Side-chain swaps in a minibinder against a SHOCT domain-containing protein

The target was a SHOCT domain-containing protein from Loigolactobacillus.

Target sequence: MEIKVKKPNAVKLTLDDHDLLVAHSVKHGLKRTVESVLIPRTALIGMEMHQPTEDDDGHFQVTYQLDKKSAEQIAEFWFSTSDAPFVLELKQILEQQIDKNSEWGEDDFVANGQLIMEYLEMRKKGLLTNEEFEAKKREILRLD

Starting binder sequence: SEAERRRLESDVRLLREQVGFLRRNMPGSYAADVERAARDLEAVKDARNLADMRERVHNVGKVSALLIVRLEAIQDAELARQ

This is the structural model for those sequences.
């Protein structure tokens, strides 16, 4: 899915099977640059959303961590009432992902990593179709 | 417990396979992350007790699994462009 937030600041959100991409358009004088963060879905550990009001923009943030040695990090953006239905859809998907990640964090990471690695080798050797691989990947990573 | 130590030692062997796989397949932009995982895996032998060993193996396992998932995402993106 893709969401383009224009107000209060331009942000593009892209969510595929593997990542949440948060891309901010940042203005420095007359020049615009894109500052982005690519967050693995399996690294998401928390999120928070506040709906827009007449006086205040809506606020969305995710908390993520690649491993326990890394500091917890935050990616955030603000959004207007016109974008609220799309941001709510994003919230619902990410809530499910974070719930699944907490279950994955209690699973044996070594065994799960091993299975994914072995399936990648099988796909490379032509021993699995892409459809078979996707089914196994979704089961192990608890996608959807 | 001897059984838990044997399980953790088996996990270390699997993690050596996973880190080797990552070294062979990850793009060079991830080389620092892969080598950090390799160093943390080697440091498991320095664990002070079984609980410390368990935590170290768990943390390396999480990093290794996330890097493997990243590799899969990279490969999917390459396939989609074909």
């Amino acid at each position: 899915m893709e969401i383009k937030v224009k107000k209060p600041n331009a942000v593009k959100l892209t969510l595929d099977d593997h990542d949440l991409l948060v891309a901010h358009s940042v203005k420095h004088g007359l020049k615009r640059t894109v500052e982005s963060v690519l967050i693995p879905r399996t690294a998401l550990i928390g999120m928070e959303m506040h709906q827009p009001t007449e006086d205040d923009d809506g606020h969305f943030q995710v908390t993520y961590q690649l491993d326990k040695k890394s500091a917890e990090q935050i990616a955030e953006f603000w959004f207007s009432t016109s974008d609220a239905p799309f941001v709510l859809e994003l919230k619902q998907i990410l809530e499910q992902q974070i719930d699944k990640n907490s279950e994955w964090g209690e699973d044996d990471f070594v065994a799960n990593g091993q299975l994914i690695m072995e399936y990648l080798e099988m796909r490379k050797k032509g021993l699995l179709t892409n459809e078979e691989f996707e089914a196994k990947k979704r089961e192990i990573l608890r996608l959807d | 417990s001897e059984a838990e130590r044997r399980r953790l030692e088996s996990d270390v062997r699997l993690l050596r396979e996973q880190v080797g796989f990552l070294r062979r397949n990850m793009p060079g932009s991830y080389a620092a992350d892969v080598e950090r995982a390799a160093r943390d895996l080697e440091a498991v032998k320095d664990a002070r007790n079984l609980a410390d060993m368990r935590e170290r193996v768990h943390n390396v396992g999480k990093v290794s699994a996330l890097l493997i998932v990243r590799l899969e995402a990279i490969q999917d993106a390459e396939l989609a462009r074909q």

All structures and effects on binding here were predicted rather than measured, so they are plausible estimates at best.

Step 1. Q18K and R24M changed the binder's first helix. Gln18 had hydrogen-bonded to target Gln114 and the backbone of Val110, while Arg24 only grazed target Glu121. The calculation strongly disfavored the pair, and the starting design remained the template. No reliable placement on the target emerged. Losing the glutamine's hydrogen bonds seemed the likelier cause, although neither swap was tested alone.

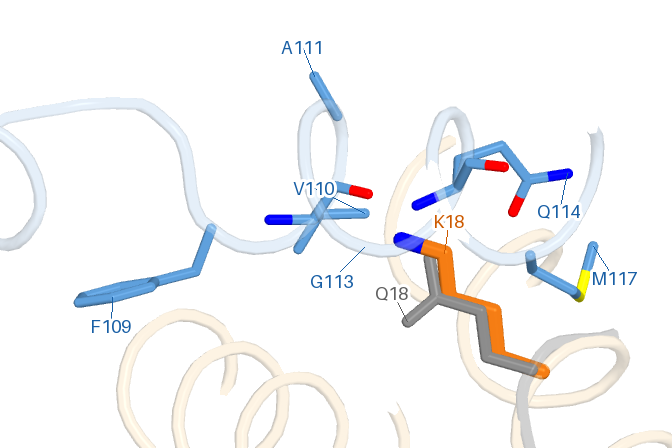
Q18K overlaid on the earlier pose near target Val110 and Gln114, with the old side chain gray, the new one orange and target residues blue. The close-ups each come from a single predicted structure, whose polar contacts are dashed; only those that persist from model to model count as bonds in the text.

Step 2. E72S replaced a third-helix glutamate that bonded with target His18 and Lys137 and lay against Leu120 and Phe133, close to Glu134. The swap was favored and entered the template. Serine kept the nonpolar contacts and hydrogen-bonded to target Lys137. Relief of repulsion from target Glu134 probably outweighed the salt bridges lost here and at binder Asp40 and Arg70.

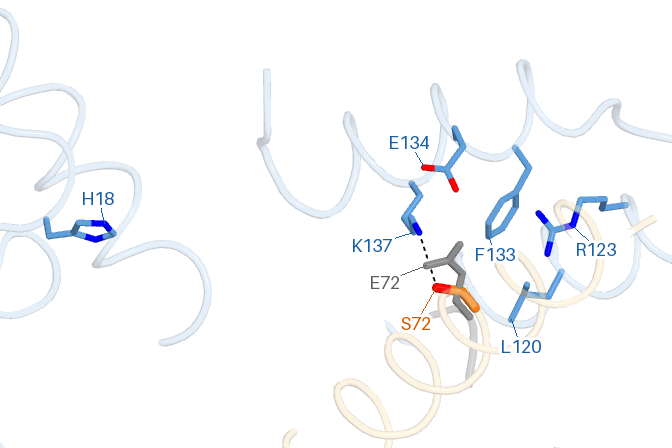
E72S among target Leu120, Phe133, Glu134 and Lys137.

Step 3. G61N added a side chain in the third helix, where glycine had only brushed target Phe109 and Val110. This was heavily disfavored and was dropped. The complex could not be modelled with confidence, so there were no contacts to explain the result.

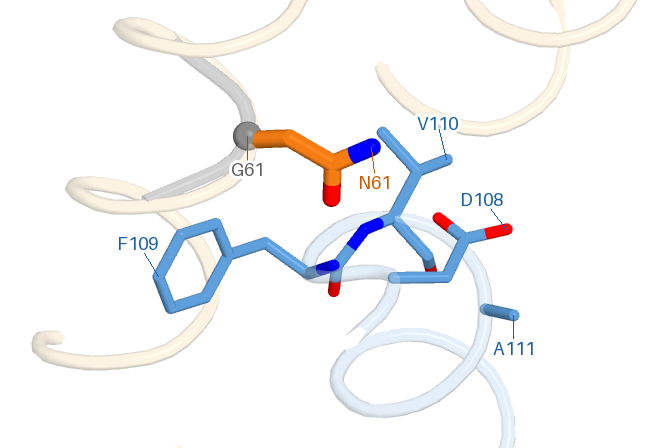
G61N overlaid on the earlier pose beside target Phe109 and Val110.

Step 4. R54N, A65F and L79I all fell in the third helix. Arg54 had no lasting partner, Ala65 touched target Phe109, and Leu79 rested on target Arg123. The calculation favored the trio, which became the template. The binder shifted, with Phe65 reaching target Trp104, Phe109, Asn112 and Leu141, Ile79 meeting target Asn130, and Asn54 staying free. Filling a largely hydrophobic pocket with a ring was a plausible benefit, but this step could not assign the credit.

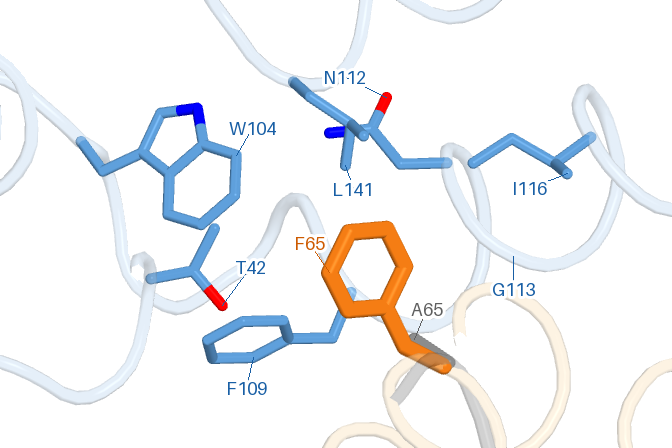
A65F near target Trp104, Phe109 and Leu141, with the old binder overlaid on the new pose.

Step 5. D40R reversed the charge of a second-helix residue that had no stable contact with the target. The calculation was indifferent, and the template kept Asp40. Arginine formed a salt bridge with target Asp67, while binder Glu55 left target Lys69. The new charge pair apparently brought no net gain in this setting.

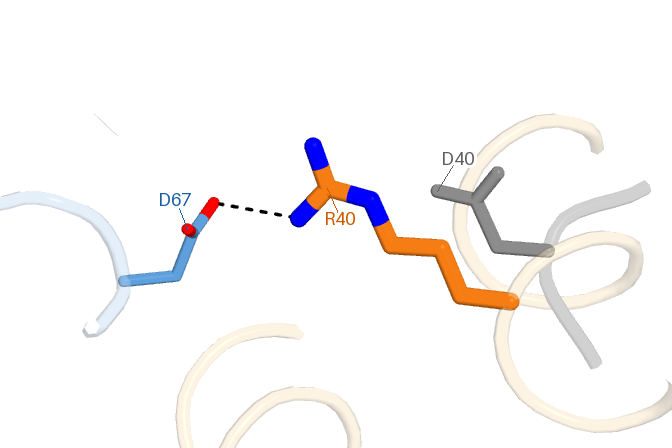
D40R beside target Asp67.

Step 6. N59D was combined with G61N. Asn59 had lain against target Asp67 and Lys69, and Gly61 had skimmed target Phe109 and Val110. The combination was disfavored and set aside. Asn61 hydrogen-bonded to the target backbone at Glu106 and Val110, while Asp59 retained only target Lys69. Target Asp67 may have repelled the new carboxylate, but the cost could have come from either swap.

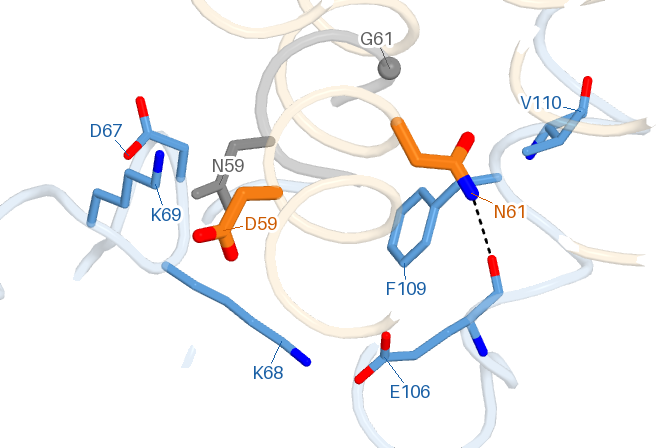
N59D and G61N with target Asp67, Lys69, Glu106 and Val110.

Step 7. F65T put a small polar residue in place of the ring lodged among target Trp104, Phe109, Asn112 and Leu141. The calculation disfavored it, so Phe65 stayed. Threonine hydrogen-bonded to the target backbone at Phe109 and Gly113 but gave up the ring's packing. This single swap suggested that nonpolar bulk was worth more here than added hydrogen bonds.

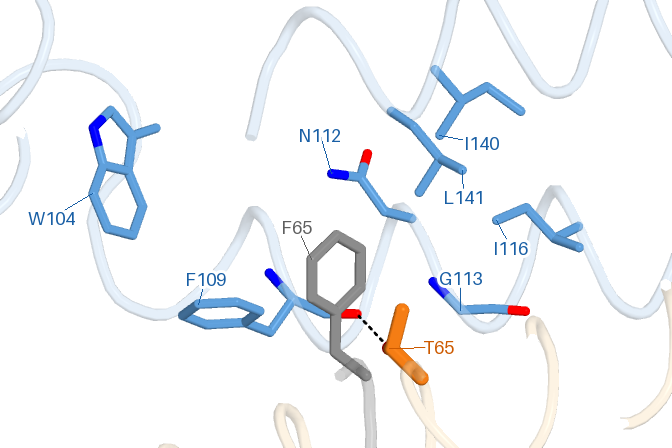
F65T among target Trp104, Phe109, Gly113 and Leu141.

Step 8. L14Q and N59D altered a first-helix leucine lying on target Val110 and Gln114 and the asparagine next to target Asp67 and Lys69. The pair was neither favored nor disfavored, and the template stood. Gln14 kept the leucine's partners, and Asp59 moved to target Lys68. Unless the effects cancelled, both were tolerated, which cautioned against blaming Asp59 alone for step 6.

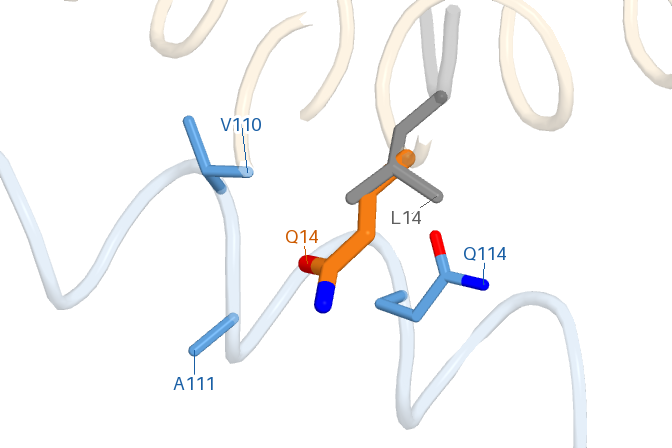
L14Q beside target Val110 and Gln114.

Step 9. V69L and R70E changed neighbors in the third helix. Val69 had touched target Leu141, while Arg70 paired with target Asp19 and leaned on Leu38. The calculation showed no real preference, and neither swap was kept. Leu69 still reached target Leu141, whereas Glu70 found no regular partner, so the arginine's salt bridge appeared dispensable.

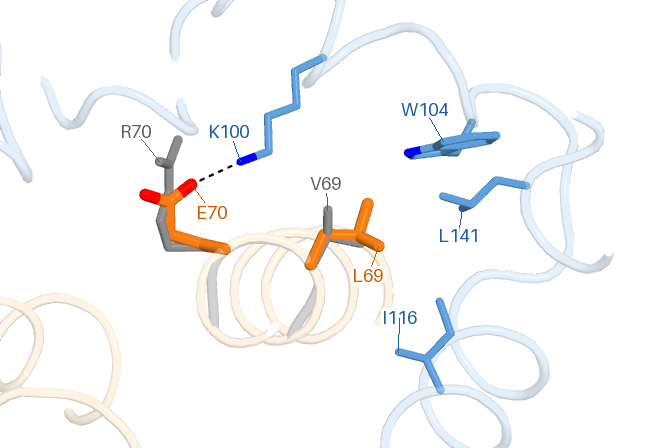
V69L and R70E with target Trp104, Ile116 and Leu141, the old binder overlaid on the new pose.

Step 10. D40R and G61N were made together, replacing an unengaged aspartate and the glycine that skirted target Phe109 and Val110. This pairing was favored, and both swaps joined the template. Arg40 formed a salt bridge with target Asp67, while Asn61 hydrogen-bonded to the side chain and backbone of target Glu106 and touched Val110. Arg40 alone had been neutral, and designs with Asn61 but no Arg40 had been disfavored. The two therefore seemed to cooperate, perhaps by steadying the same pose.

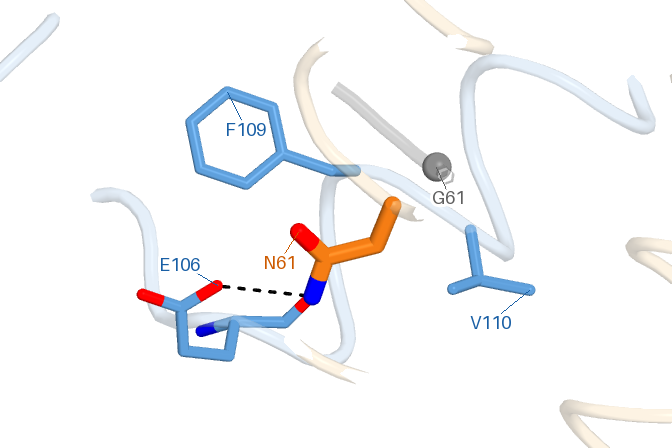
G61N beside target Glu106, Phe109 and Val110.

Step 11. N61G and F65A restored two starting residues, removing the amide bonded to target Glu106 and the ring in the pocket around target Trp104. The calculation disfavored this by a wide margin, and the template held. Gly61 hardly reached the target, Ala65 touched only target Phe109, and the binder shifted, losing the salt bridge from Arg40. Together the removed side chains probably helped to position the whole binder.

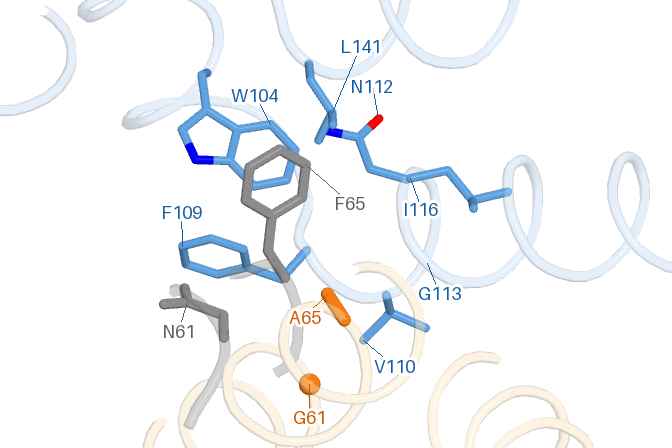
F65A and N61G with target Trp104, Phe109, Val110 and Leu141.

Step 12. L14I exchanged the leucine on target Val110 and Gln114 for its isomer. The outcome was essentially unchanged, and leucine was retained. Isoleucine met the same partners, as glutamine had, suggesting that exact shape mattered little here.

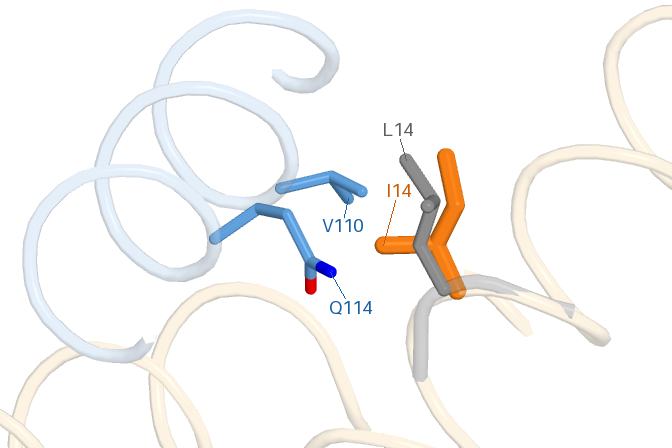
L14I against target Val110 and Gln114.

Step 13. N59Y and V63Y placed aromatic rings opposite a target loop, where Asn59 had touched target Lys69 and Val63 target Asp67. The variant was strongly disfavored and discarded. Tyr59 contacted both of those loop residues, but Tyr63 only grazed target Leu66, and binder Asn61 came away from target Val110. The two rings may have been too bulky for the helix to sit closely.

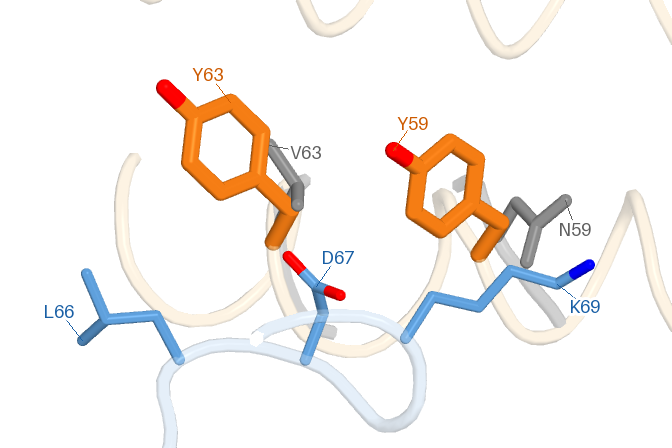
N59Y and V63Y facing target Leu66, Asp67 and Lys69.

Step 14. L15V shortened a leucine resting on target Val110, and H58W enlarged a histidine resting on target Glu106. Sharply disfavored by the calculation, the pair was not carried forward. Val15 kept its contact, and Trp58 spread across target Lys68, Glu106 and Phe109. However, binder Asn61 lost its hydrogen bonds to target Glu106, a loss that the extra packing probably could not repay. Neither swap's share was isolated.

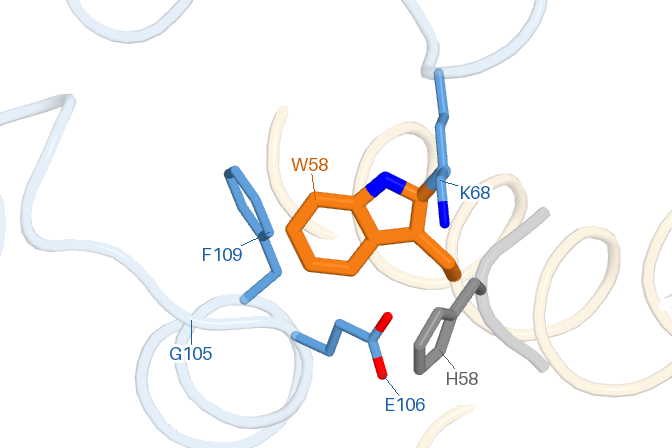
H58W among target Lys68, Glu106 and Phe109.

Step 15. K62V replaced a third-helix lysine that lay along target Phe109 and hydrogen-bonded to the backbone of target Gln65. The calculation strongly disfavored valine, leaving the template as it was. Val62 still touched target Phe109 but could not supply the hydrogen bond, and binder Asn61 lost its bond to the side chain of target Glu106. Lysine likely suited the site because it combines a long nonpolar stem with a hydrogen-bonding tip.

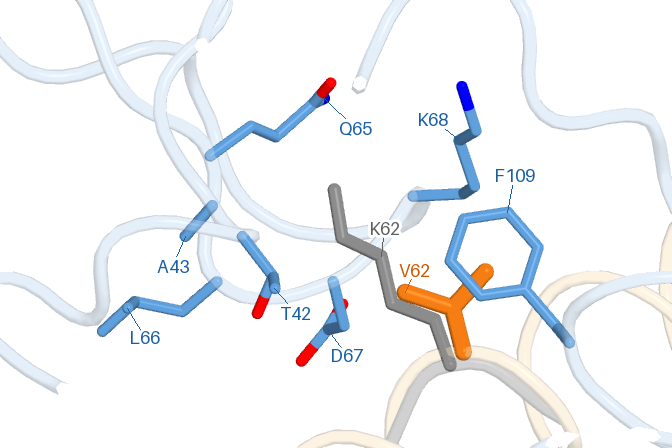
K62V near target Gln65 and Phe109.

Step 16. N61A removed the amide that bonded to target Glu106 and sat against Val110. It was disfavored, and Asn61 remained. Alanine made only glancing contact with target Phe109 and Val110, supporting the inference that the asparagine's interactions were useful once Arg40 and Phe65 were present.

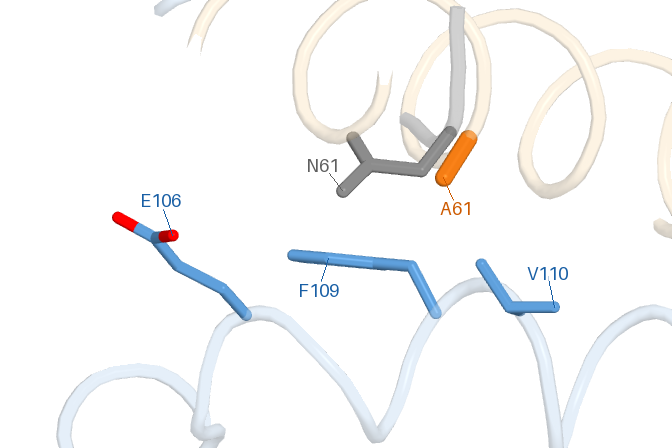
N61A beside target Glu106, Phe109 and Val110.

Step 17. L14K, I68L and I79L came together. Leu14 had touched target Val110 and Gln114, Ile68 target Gly113, Ile116 and Met117, and Ile79 target Arg123 and Asn130. The calculation disfavored the set, and none was adopted. Lys14 kept the same neighbors, but Leu68 lost target Ile116 and Leu79 lost target Asn130. Isoleucine's branching may have fitted these sites better, though a cost from the new charge could not be excluded.

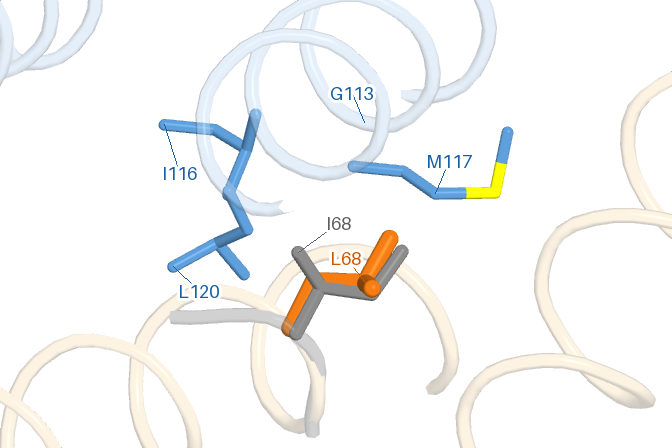
I68L against target Gly113, Ile116 and Met117.

Step 18. R40N substituted a short, neutral amide for the arginine paired with target Asp67. This was heavily disfavored, so arginine stayed. Asn40 made no persistent contact with the target. The salt bridge that had added nothing in step 5 thus appeared important alongside binder Asn61.

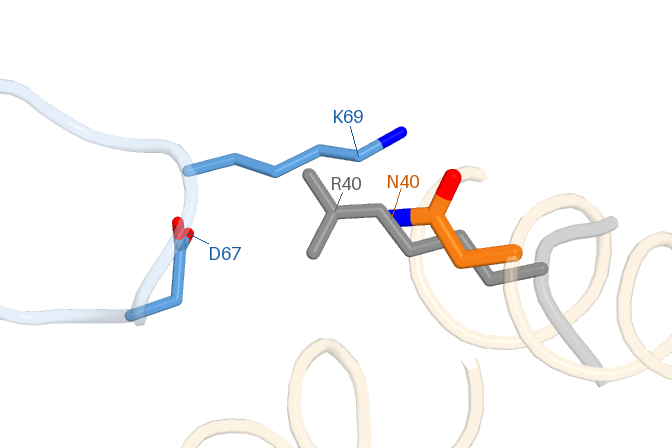
R40N near target Asp67 and Lys69.

The best design was the template from step 10, carrying D40R, R54N, G61N, A65F, E72S and L79I. The calculation favored it greatly over the start and predicted its interface with confidence.

Final binder sequence: SEAERRRLESDVRLLREQVGFLRRNMPGSYAADVERAARRLEAVKDARNLADMNERVHNVNKVSFLLIVRLSAIQDAEIARQ

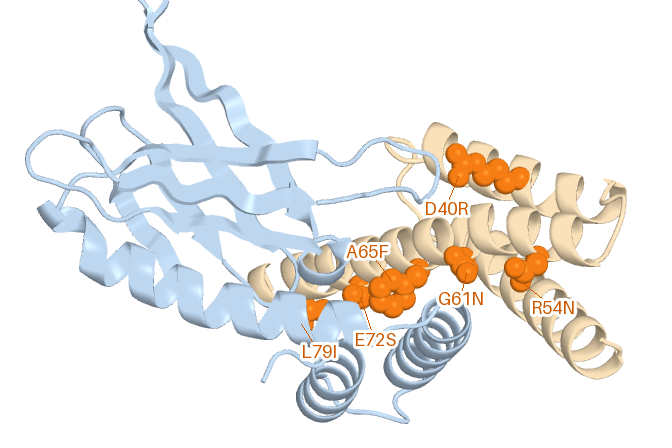
The whole final complex, with the target pale blue, the binder pale orange and the side chains that differ from the start as orange spheres.

The predictions favored an interface centered on the binder's third helix. Position 65 did best with an aromatic ring among target Trp104, Phe109 and Leu141, position 62 with a lysine reaching the backbone of target Gln65, and position 72 with a small neutral residue near target Glu134. Binder Asn61, bonded to target Glu106, was favored in partnership with Arg40, which reached target Asp67 from the second helix. Less certain evidence, from combined swaps, supported isoleucines at binder positions 68 and 79 and glutamine at 18. Binder positions 14, 69 and 70 seemed to allow some variation.

The predictions argued against shrinking the side chains at binder positions 40, 61, 62 and 65 once this arrangement was in place, and against an acid at 72. Designs with large aromatics at 58, or at 59 and 63, were also strongly disfavored, probably because their new contacts came at the expense of existing ones.